# Shaping a minibinder for a bacterial beta flower protein

The target is a bacterial 4-fold beta flower domain-containing protein: MSETTLYDRKGRPVAYVVEDGAIHLWTGQAVCYIESDRLYGWNGRHLGWFKDGVLYDGRGLRVGFTRAKCPSATYAEPAKYAKYARYAKYARYAAHAQRPLSTSSSDQDLKDFLQSGKS

The starting design is a helical minibinder of 72 residues: SKKFIEKLKKQLLKILEEYRKAFEKVEGGKEYLKTVDSMKEKVKKAKSVKEAEYWADKIDDLSLVLVELMKQ

A model of the two together, with the target as the first chain:
């Protein structure tokens, strides 16, 4: 059972993706989920895209990375704690129009970006 | 629910205890012990899901501090 760590551009481990596409913080909270190549908040709002190991924000800018794609040396991951969610994730809303995906970095912090999709 | 809040608070206190031990051992970590202890008290006093989630977010911030210190 593989779980994939998501790193910010500085190589810091921020969250991880489980087999069914849910994204959790290290304290266990579910914040987002991936369906196909789209990233949704736990609240169902379309936040961006996940393609080829790279997370893109709503403007198509790079905001997060798997280890293989991270532009910086990655730090060791912290311990994972029991997963929880206050509610079952909401049904996804309509995705925003596909934007060109850029090689440019987002100015958003990955943790803040992912947390914008909870609640 | 009240059961969910108490379960979450118990988990957060466990995490803070483990982080406290890690901060005690890492170079530069002792300056965070008062912060950890303050967070433990705030988690104990939390009465709502919103309050408990606020402290979960702050504990996730601490995980990044610990990661940075342990790299050194």
């Amino acid at each position: 059972m593989s779980e994939t760590t998501l790193y910010d551009r500085k190589g810091r481990p921020v969250a991880y993706v489980v087999e069914d596409g849910a994204i959790h913080l290290w304290t266990g909270q579910a914040v987002c989920y991936i369906e196909s190549d789209r990233l949704y908040g736990w609240n169902g709002r379309h936040l961006g895209w996940f393609k080829d190991g790279v997370l893109y924000d709503g403007r198509g800018l790079r905001v997060g990375f798997t280890r293989a794609k991270c532009p910086s040396a990655t730090y060791a991951e912290p311990a994972k704690y029991a997963k929880y969610a206050r509610y079952a994730k909401y049904a996804r809303y309509a995705a925003h129009a596909q934007r060109p995906l850029s090689t440019s970095s987002s100015d958003q912090d990955l943790k803040d970006f992912l947390q914008s999709g909870k609640s | 629910s009240k059961k969910f809040i108490e379960k979450l608070k118990k988990q957060l206190l466990k995490i803070l205890e483990e982080y406290r031990k890690a901060f005690e051992k890492v170079e530069g970590g002792k300056e965070y012990l008062k912060t950890v202890d303050s967070m433990k008290e705030k988690v104990k006093k939390a009465k709502s899901v919103k309050e408990a989630e606020y402290w979960a977010d702050k504990i996730d911030d601490l995980s990044l501090v610990l990661v940075e210190l342990m790299k050194q």

The site consists mostly of target loops. The binder's first helix lies against the target's Thr27 and the stretch from Tyr81 to Arg86. Its third helix reaches the target's Arg12, Pro13, Leu25 to Thr27, Tyr75 and Pro78, along with the helical Lys111 and Gln115.

All structures here are modeled, so every effect on binding is a prediction, not a measurement. Mutations are always in the binder, and each design is built on and compared with the running best, initially the starting design.

## 1. Glu53Gln/Leu64Asp/Glu68Leu/Lys71Ala

Glu53 forms a salt bridge with the target's Arg86, Leu64 grazes its Arg12 and Pro13, and Glu68 and Lys71 meet its Tyr75. What happens when all four change?

Predicted binding is greatly reduced, and no reliable pose emerges. Removing the salt bridge and Glu68's hydrogen bond to that tyrosine may contribute, but the mutations cannot be separated.

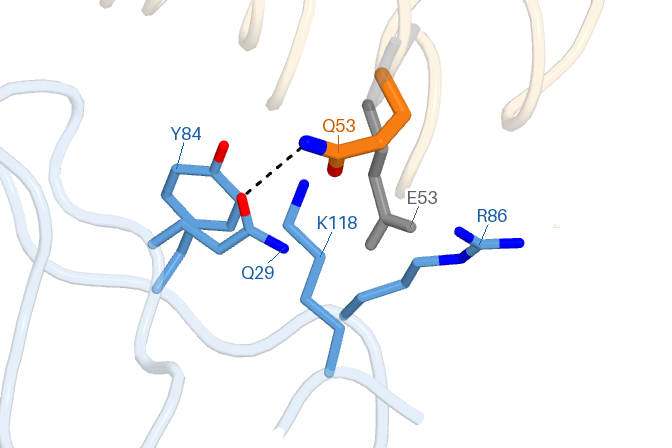
Glu53Gln beside the target's Gln29, Tyr84, Arg86 and Lys118, with the old side chain gray, the new one orange and target residues blue. In every panel, a dashed line is a polar contact in that particular model; the text counts only contacts that most of the models share.

## 2. Phe4Lys/Val49Arg

Phe4 rests on the target's Tyr84, Ala85 and Arg86, and Val49 on the same arginine. How do positive charges fare here?

Computed binding goes down sharply. Arg49 hydrogen-bonds to the target's Arg86 backbone, but Lys4 holds no lasting contact. The pair probably sacrifices nonpolar packing while crowding like charges together.

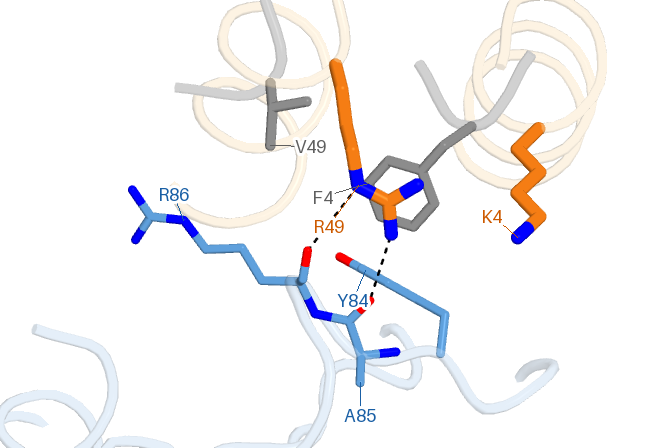
Val49Arg and Phe4Lys near the target's Tyr84, Ala85 and Arg86.

## 3. Gln11His/Glu17Arg/Lys44Arg/Asp57Ser

Gln11 hydrogen-bonds to the target backbone at Thr27 and Ala82, and Asp57 to the target's Lys111 and Gln115. Glu17 and Lys44 lie off the interface. What does this combination do?

Predicted binding is improved, making this the running best. His11 keeps the Thr27 bond and nestles against the target's Tyr81, Ala82 and Tyr84, while Ser57 adds a hydrogen bond to its Lys111. The binder's Tyr19 now reaches the target's Tyr81. These gains plausibly outweigh losing Glu53's salt bridge and Glu68's hydrogen bond.

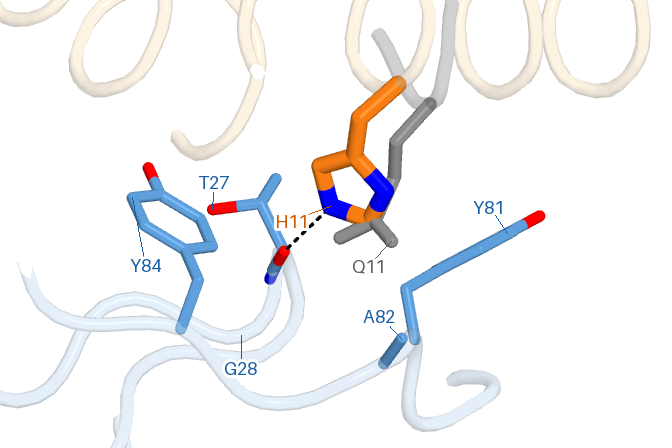
Gln11His among the target's Thr27, Tyr81, Ala82 and Tyr84.

## 4. Ala56Thr/Ser63Thr

Ala56 skims the target's Thr27 and Tyr84, and Ser63 sits against its Pro78. Do two threonines make a difference?

Predicted binding is essentially unchanged, so neither is kept. Thr63 adds contact with the target's Trp26, while Thr56 remains marginal. Gains elsewhere may be offset by lost hydrogen bonds to the target's Lys111 and Trp26.

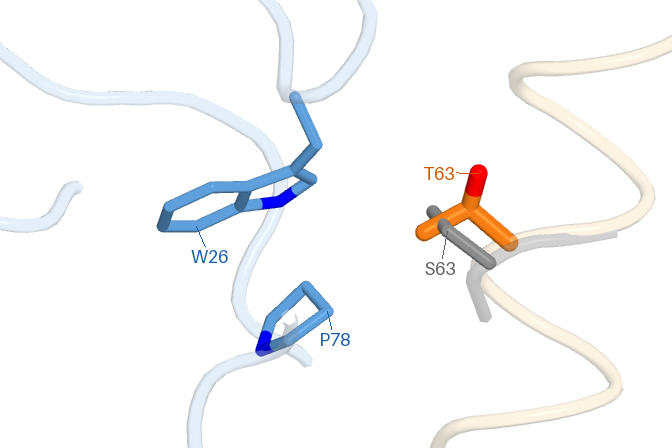
Ser63Thr beside the target's Trp26 and Pro78.

## 5. Tyr19Ser/Asp60Ser

Tyr19 leans on the target's Tyr81. Asp60 fits against its Leu25, Thr27 and Lys111, hydrogen-bonding to the backbone of its Trp26 and Thr27. What follows when both become serine?

The pair is predicted to diminish binding greatly. Ser19 loses contact and Ser60 only brushes the site. Serine is probably too short to replace a carboxylate that accepts hydrogen bonds from the target loop.

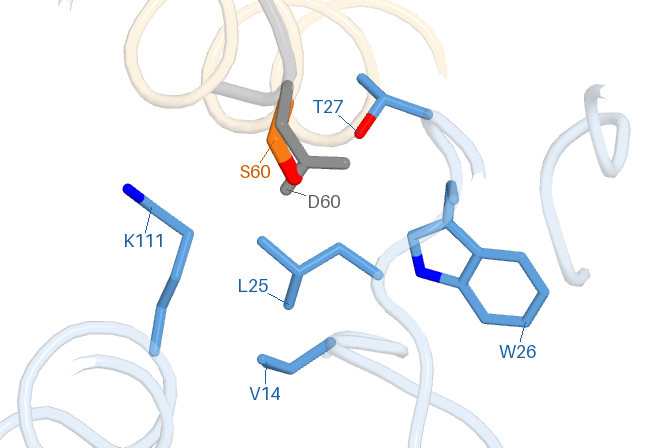
Asp60Ser near the target's Leu25, Trp26, Thr27 and Lys111.

## 6. His11Val/Ser63Ile/Leu64Trp

His11 bonds to the target's Thr27, while Ser63 and Leu64 touch its Pro78 and Pro13, respectively. How does a more hydrophobic face perform?

Predicted binding is much weaker, with no trustworthy pose. Valine cannot supply histidine's side-chain hydrogen bond, and the larger residues may crowd the prolines.

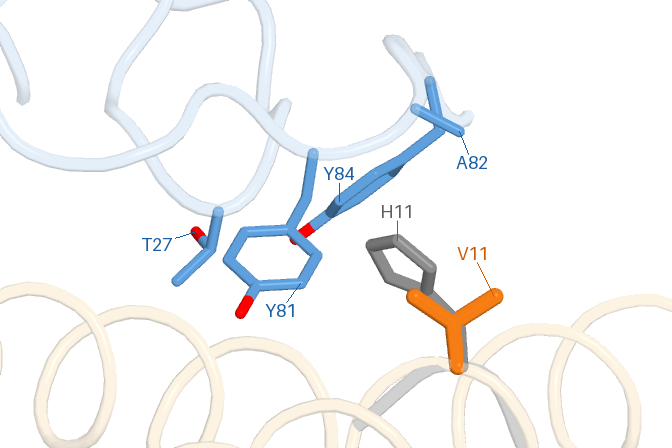
His11Val, overlaid on the earlier pose, with the target's Thr27, Tyr81, Ala82 and Tyr84.

## 7. Leu8Tyr/Glu53Gln

Leu8 lies against the target's Tyr84, and Glu53 now only grazes its Gln29, Arg86 and Lys118. What comes of adding a ring and removing a charge?

The change is computed to be highly unfavorable, and the binder's placement becomes uncertain. Tyrosine may not fit leucine's space, or the acid may matter near those basic residues even without a salt bridge.

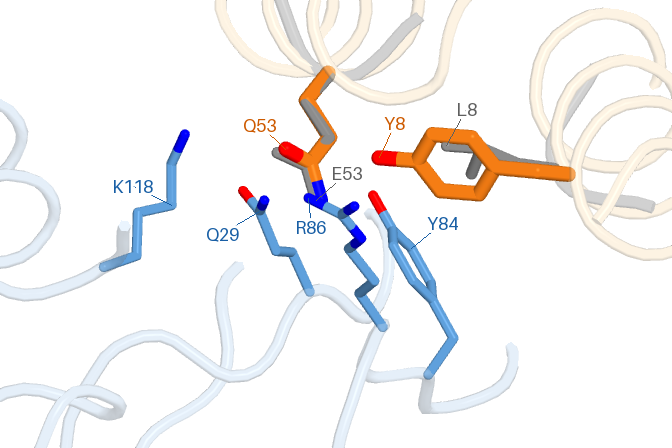
Glu53Gln and Leu8Tyr, overlaid on the earlier pose, with the target's Gln29, Tyr84, Arg86 and Lys118.

## 8. Glu18Lys/Glu53Val/Asp60Glu

Glu18 hydrogen-bonds to the target's Tyr81, Glu53 is peripheral, and Asp60 holds the target's Trp26 and Thr27 backbone. What if all three acids change?

Computed binding drops steeply, leaving no dependable pose. Glu60 preserves the charge but may overreach the loop, and the other mutations make the binder more positive against an already basic surface.

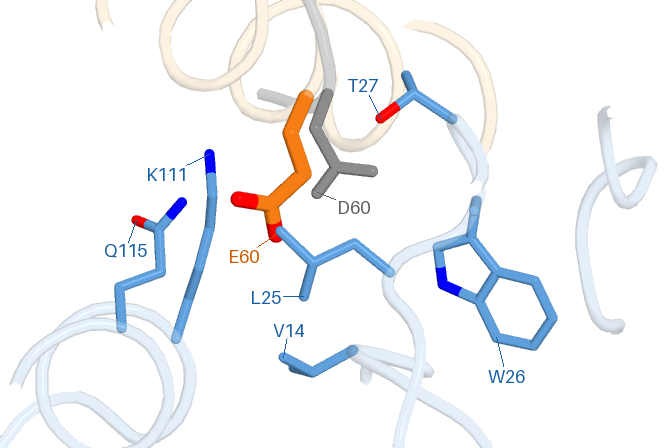
Asp60Glu, overlaid on the earlier pose, near the target's Leu25, Trp26, Thr27 and Lys111.

## 9. Ala22Val/Ser63Thr/Lys71Tyr

Ala22 makes no regular target contact, Ser63 meets the target's Pro78, and Lys71 its Tyr75. What does extra bulk bring?

This set is predicted to boost binding and becomes the running best. Thr63 again reaches the target's Trp26, Tyr71 covers its Tyr75 and Ala76, and the binder's Leu64 and Glu68 settle against its Arg12. Broader packing is the likely reason, though Thr63 brought no net gain alongside Thr56 in design 4.

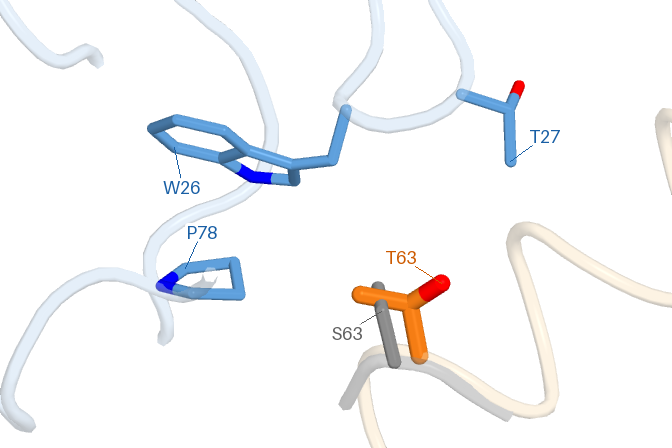
Ser63Thr with the target's Trp26, Thr27 and Pro78.

## 10. Val49Met/Asp61Glu/Thr63Val

Val49 touches the target's Arg86, Asp61 pairs with its Lys111, and Thr63 contacts its Trp26 and Pro78. How do these modest substitutions fare?

Predicted binding is reduced. Met49 and Val63 keep their partners, but Glu61 loses the salt bridge, and the binder's Ile59 and Asp60 stop packing against the target's Thr27. The longer acid may be poorly positioned for the lysine.

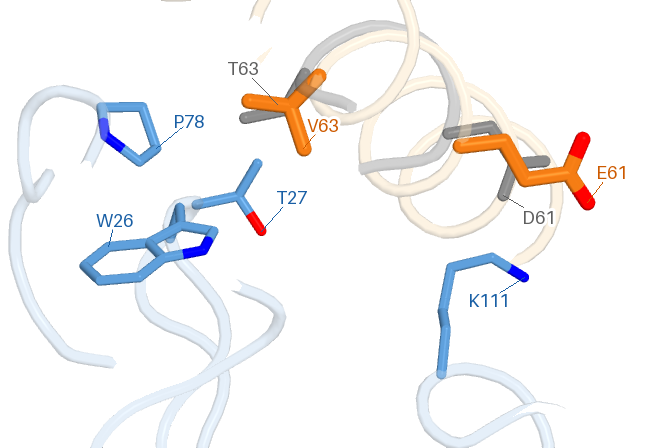
Thr63Val and Asp61Glu near the target's Trp26, Thr27, Pro78 and Lys111.

## 11. His11Arg/Tyr19Leu/Leu64Val/Tyr71Val

His11 bridges the target's Thr27 and Tyr81 loops, Tyr19 meets its Tyr81, Leu64 its Arg12 and Val14, and Tyr71 its Tyr75 and Ala76. What is the effect of replacing them together?

Computed binding goes down. Arg11 bonds to the target's Ala82 backbone instead of Thr27, the three smaller side chains make sparser contact, and the binder's Glu18 leaves the target's Tyr81. Thinner packing around that tyrosine probably contributes.

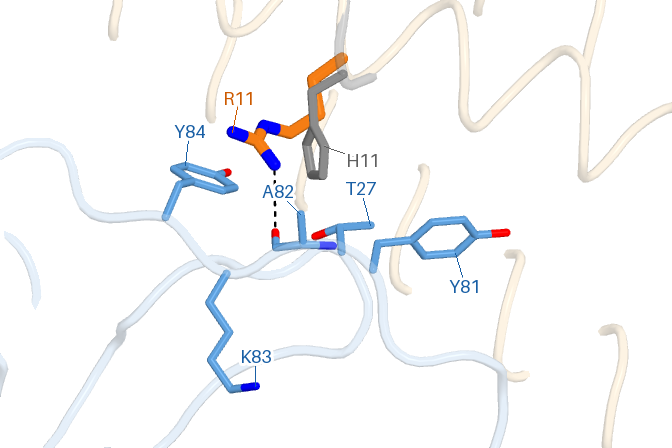
His11Arg among the target's Thr27, Tyr81, Ala82 and Tyr84.

## 12. Tyr19Lys/Val49Tyr/Asp61Gln/Glu68Phe

Tyr19 and Val49 rest on the target's Tyr81 and Arg86, while Asp61 and Glu68 form salt bridges with its Lys111 and Arg12. Where does this set lead?

Predicted binding is far weaker. The binder shifts, and none of the new residues stays in contact. Losing both charge pairs could explain the movement.

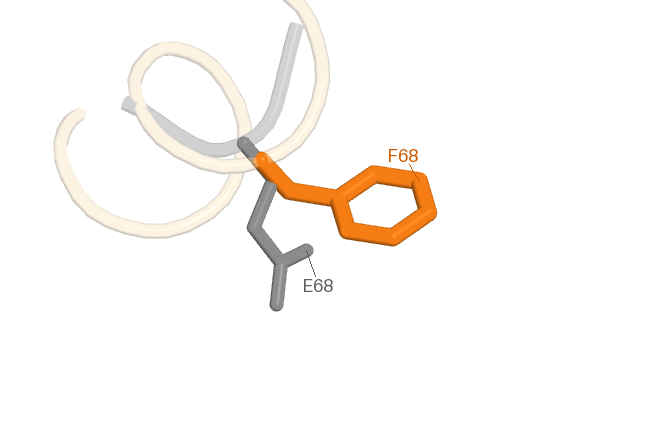
Glu68Phe, with the old binder overlaid on the new pose and no target residue near enough to draw.

## 13. Ile15Leu/Glu53Asp/Asp60Gln

Ile15 contacts the target's Thr27 and Tyr81, Glu53 brushes its Gln29, and Asp60 hydrogen-bonds to its Thr27. Do related side chains behave alike?

Predicted binding is sharply reduced. Yet Leu15 keeps its partners, Asp53 pairs with the target's Lys118, and Gln60 bonds to the target backbone at Val14, Trp26 and Thr27. These contacts do not explain the drop. The lost charge at position 60, or the first helix loosening from the target's Tyr81 and Tyr84, might.

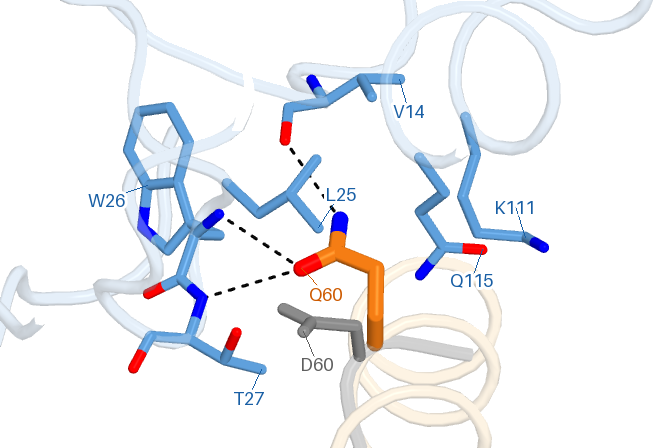
Asp60Gln near the target's Val14, Trp26, Thr27 and Lys111.

## 14. Leu8Trp/Tyr19Asp

Leu8 and Tyr19 lie against the target's Tyr84 and Tyr81, respectively. What happens when one grows and the other becomes a small acid?

The pair is computed to be strongly unfavorable and yields no credible pose. As in design 7, a ring at position 8 may be too bulky, although Asp19 could also be responsible.

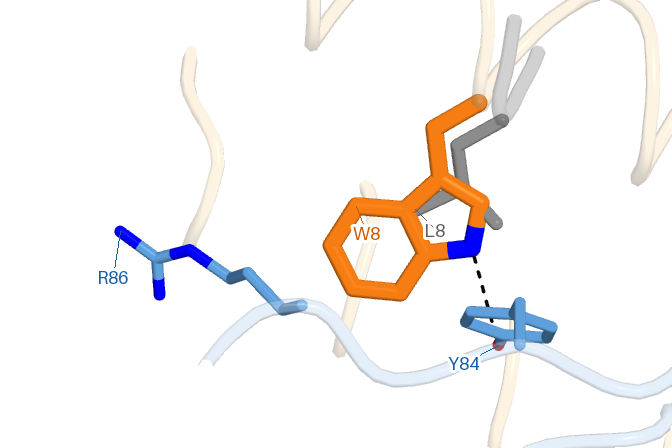
Leu8Trp beside the target's Tyr84 and Arg86.

## 15. Glu18Met/Asp60Tyr

Glu18 hydrogen-bonds to the target's Tyr81, and Asp60 to its Thr27. How do uncharged replacements do?

Computed binding falls a long way, and the pose is unresolved. Tyrosine probably cannot reproduce aspartate's compact, charged fit, and methionine gives up a polar contact.

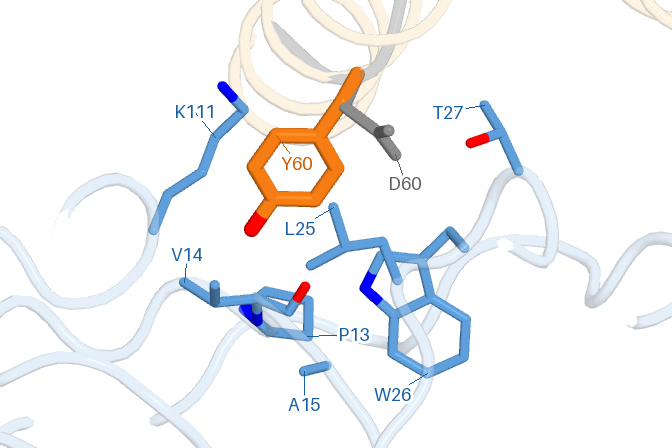
Asp60Tyr, overlaid on the earlier pose, near the target's Leu25, Trp26, Thr27 and Lys111.

## 16. Lys14Asn/Met70Ala

Neither Lys14 nor Met70 touches the target consistently. Does changing them matter?

Predicted binding is stronger, and both mutations are kept. Asn14 only skims the target's Tyr81, and Ala70 makes no steady contact. Elsewhere, Glu53 pairs with the target's Lys118, Val67 reaches its Arg12, and Tyr71 forms a backbone-to-backbone hydrogen bond with its Ala76. Meanwhile, Glu18's hydrogen bond, Tyr19's contact and Thr63's packing on the target's Pro78 disappear. The benefit seems indirect, perhaps from resettled helices or reduced positive charge.

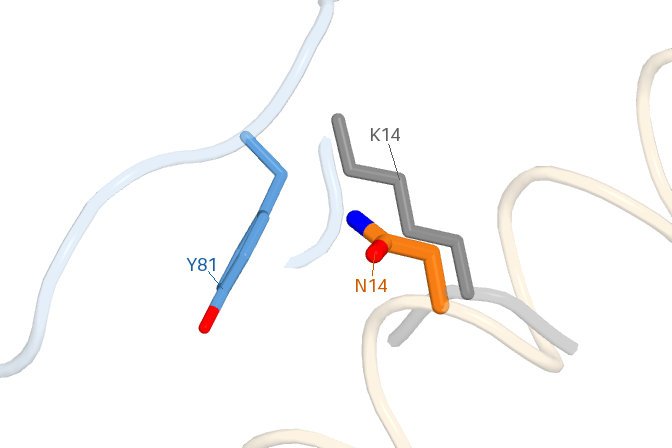
Lys14Asn beside the target's Tyr81.

## What this target wants

Design 16, which carries forward the mutations of designs 3 and 9, is the overall best: SKKFIEKLKKHLLNILREYRKVFEKVEGGKEYLKTVDSMKEKVRKAKSVKEAEYWASKIDDLTLVLVELAYQ

Its modeled interface is confident, and its predicted binding is far stronger than the starting design's.

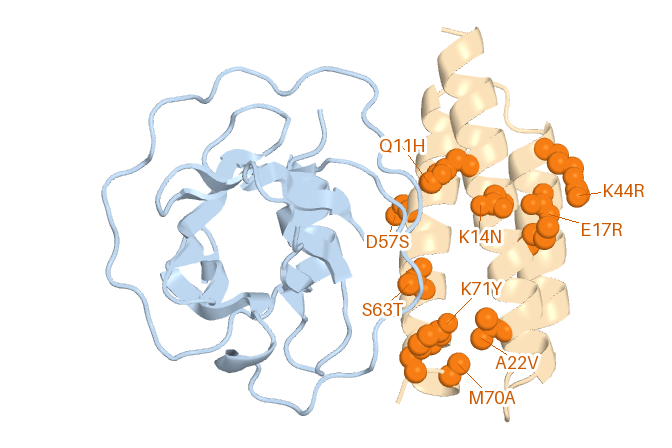
The final complex, with the target pale blue, the binder pale orange and side chains that differ from the start as orange spheres.

Because mutations came in groups, each preference is an inference. On the binder's first helix, the predictions favor nonpolar Phe4, Leu8 and Ile15 against the target's tyrosine-rich loop, with His11 combining ring packing and a hydrogen bond.

On the third helix, they favor the short acid Asp60 at the target's Trp26 and Thr27, and small, polar Ser57 near its Gln115. Glu53, Asp61 and Glu68 complement the target's Lys118, Lys111 and Arg12. Val49, Thr63, Leu64, Val67 and, just beyond the helix, aromatic Tyr71 supply packing.

The predictions argue against replacing Asp60, putting rings at position 8, placing positive charges near the target's Arg86, or removing the acids that face its basic residues.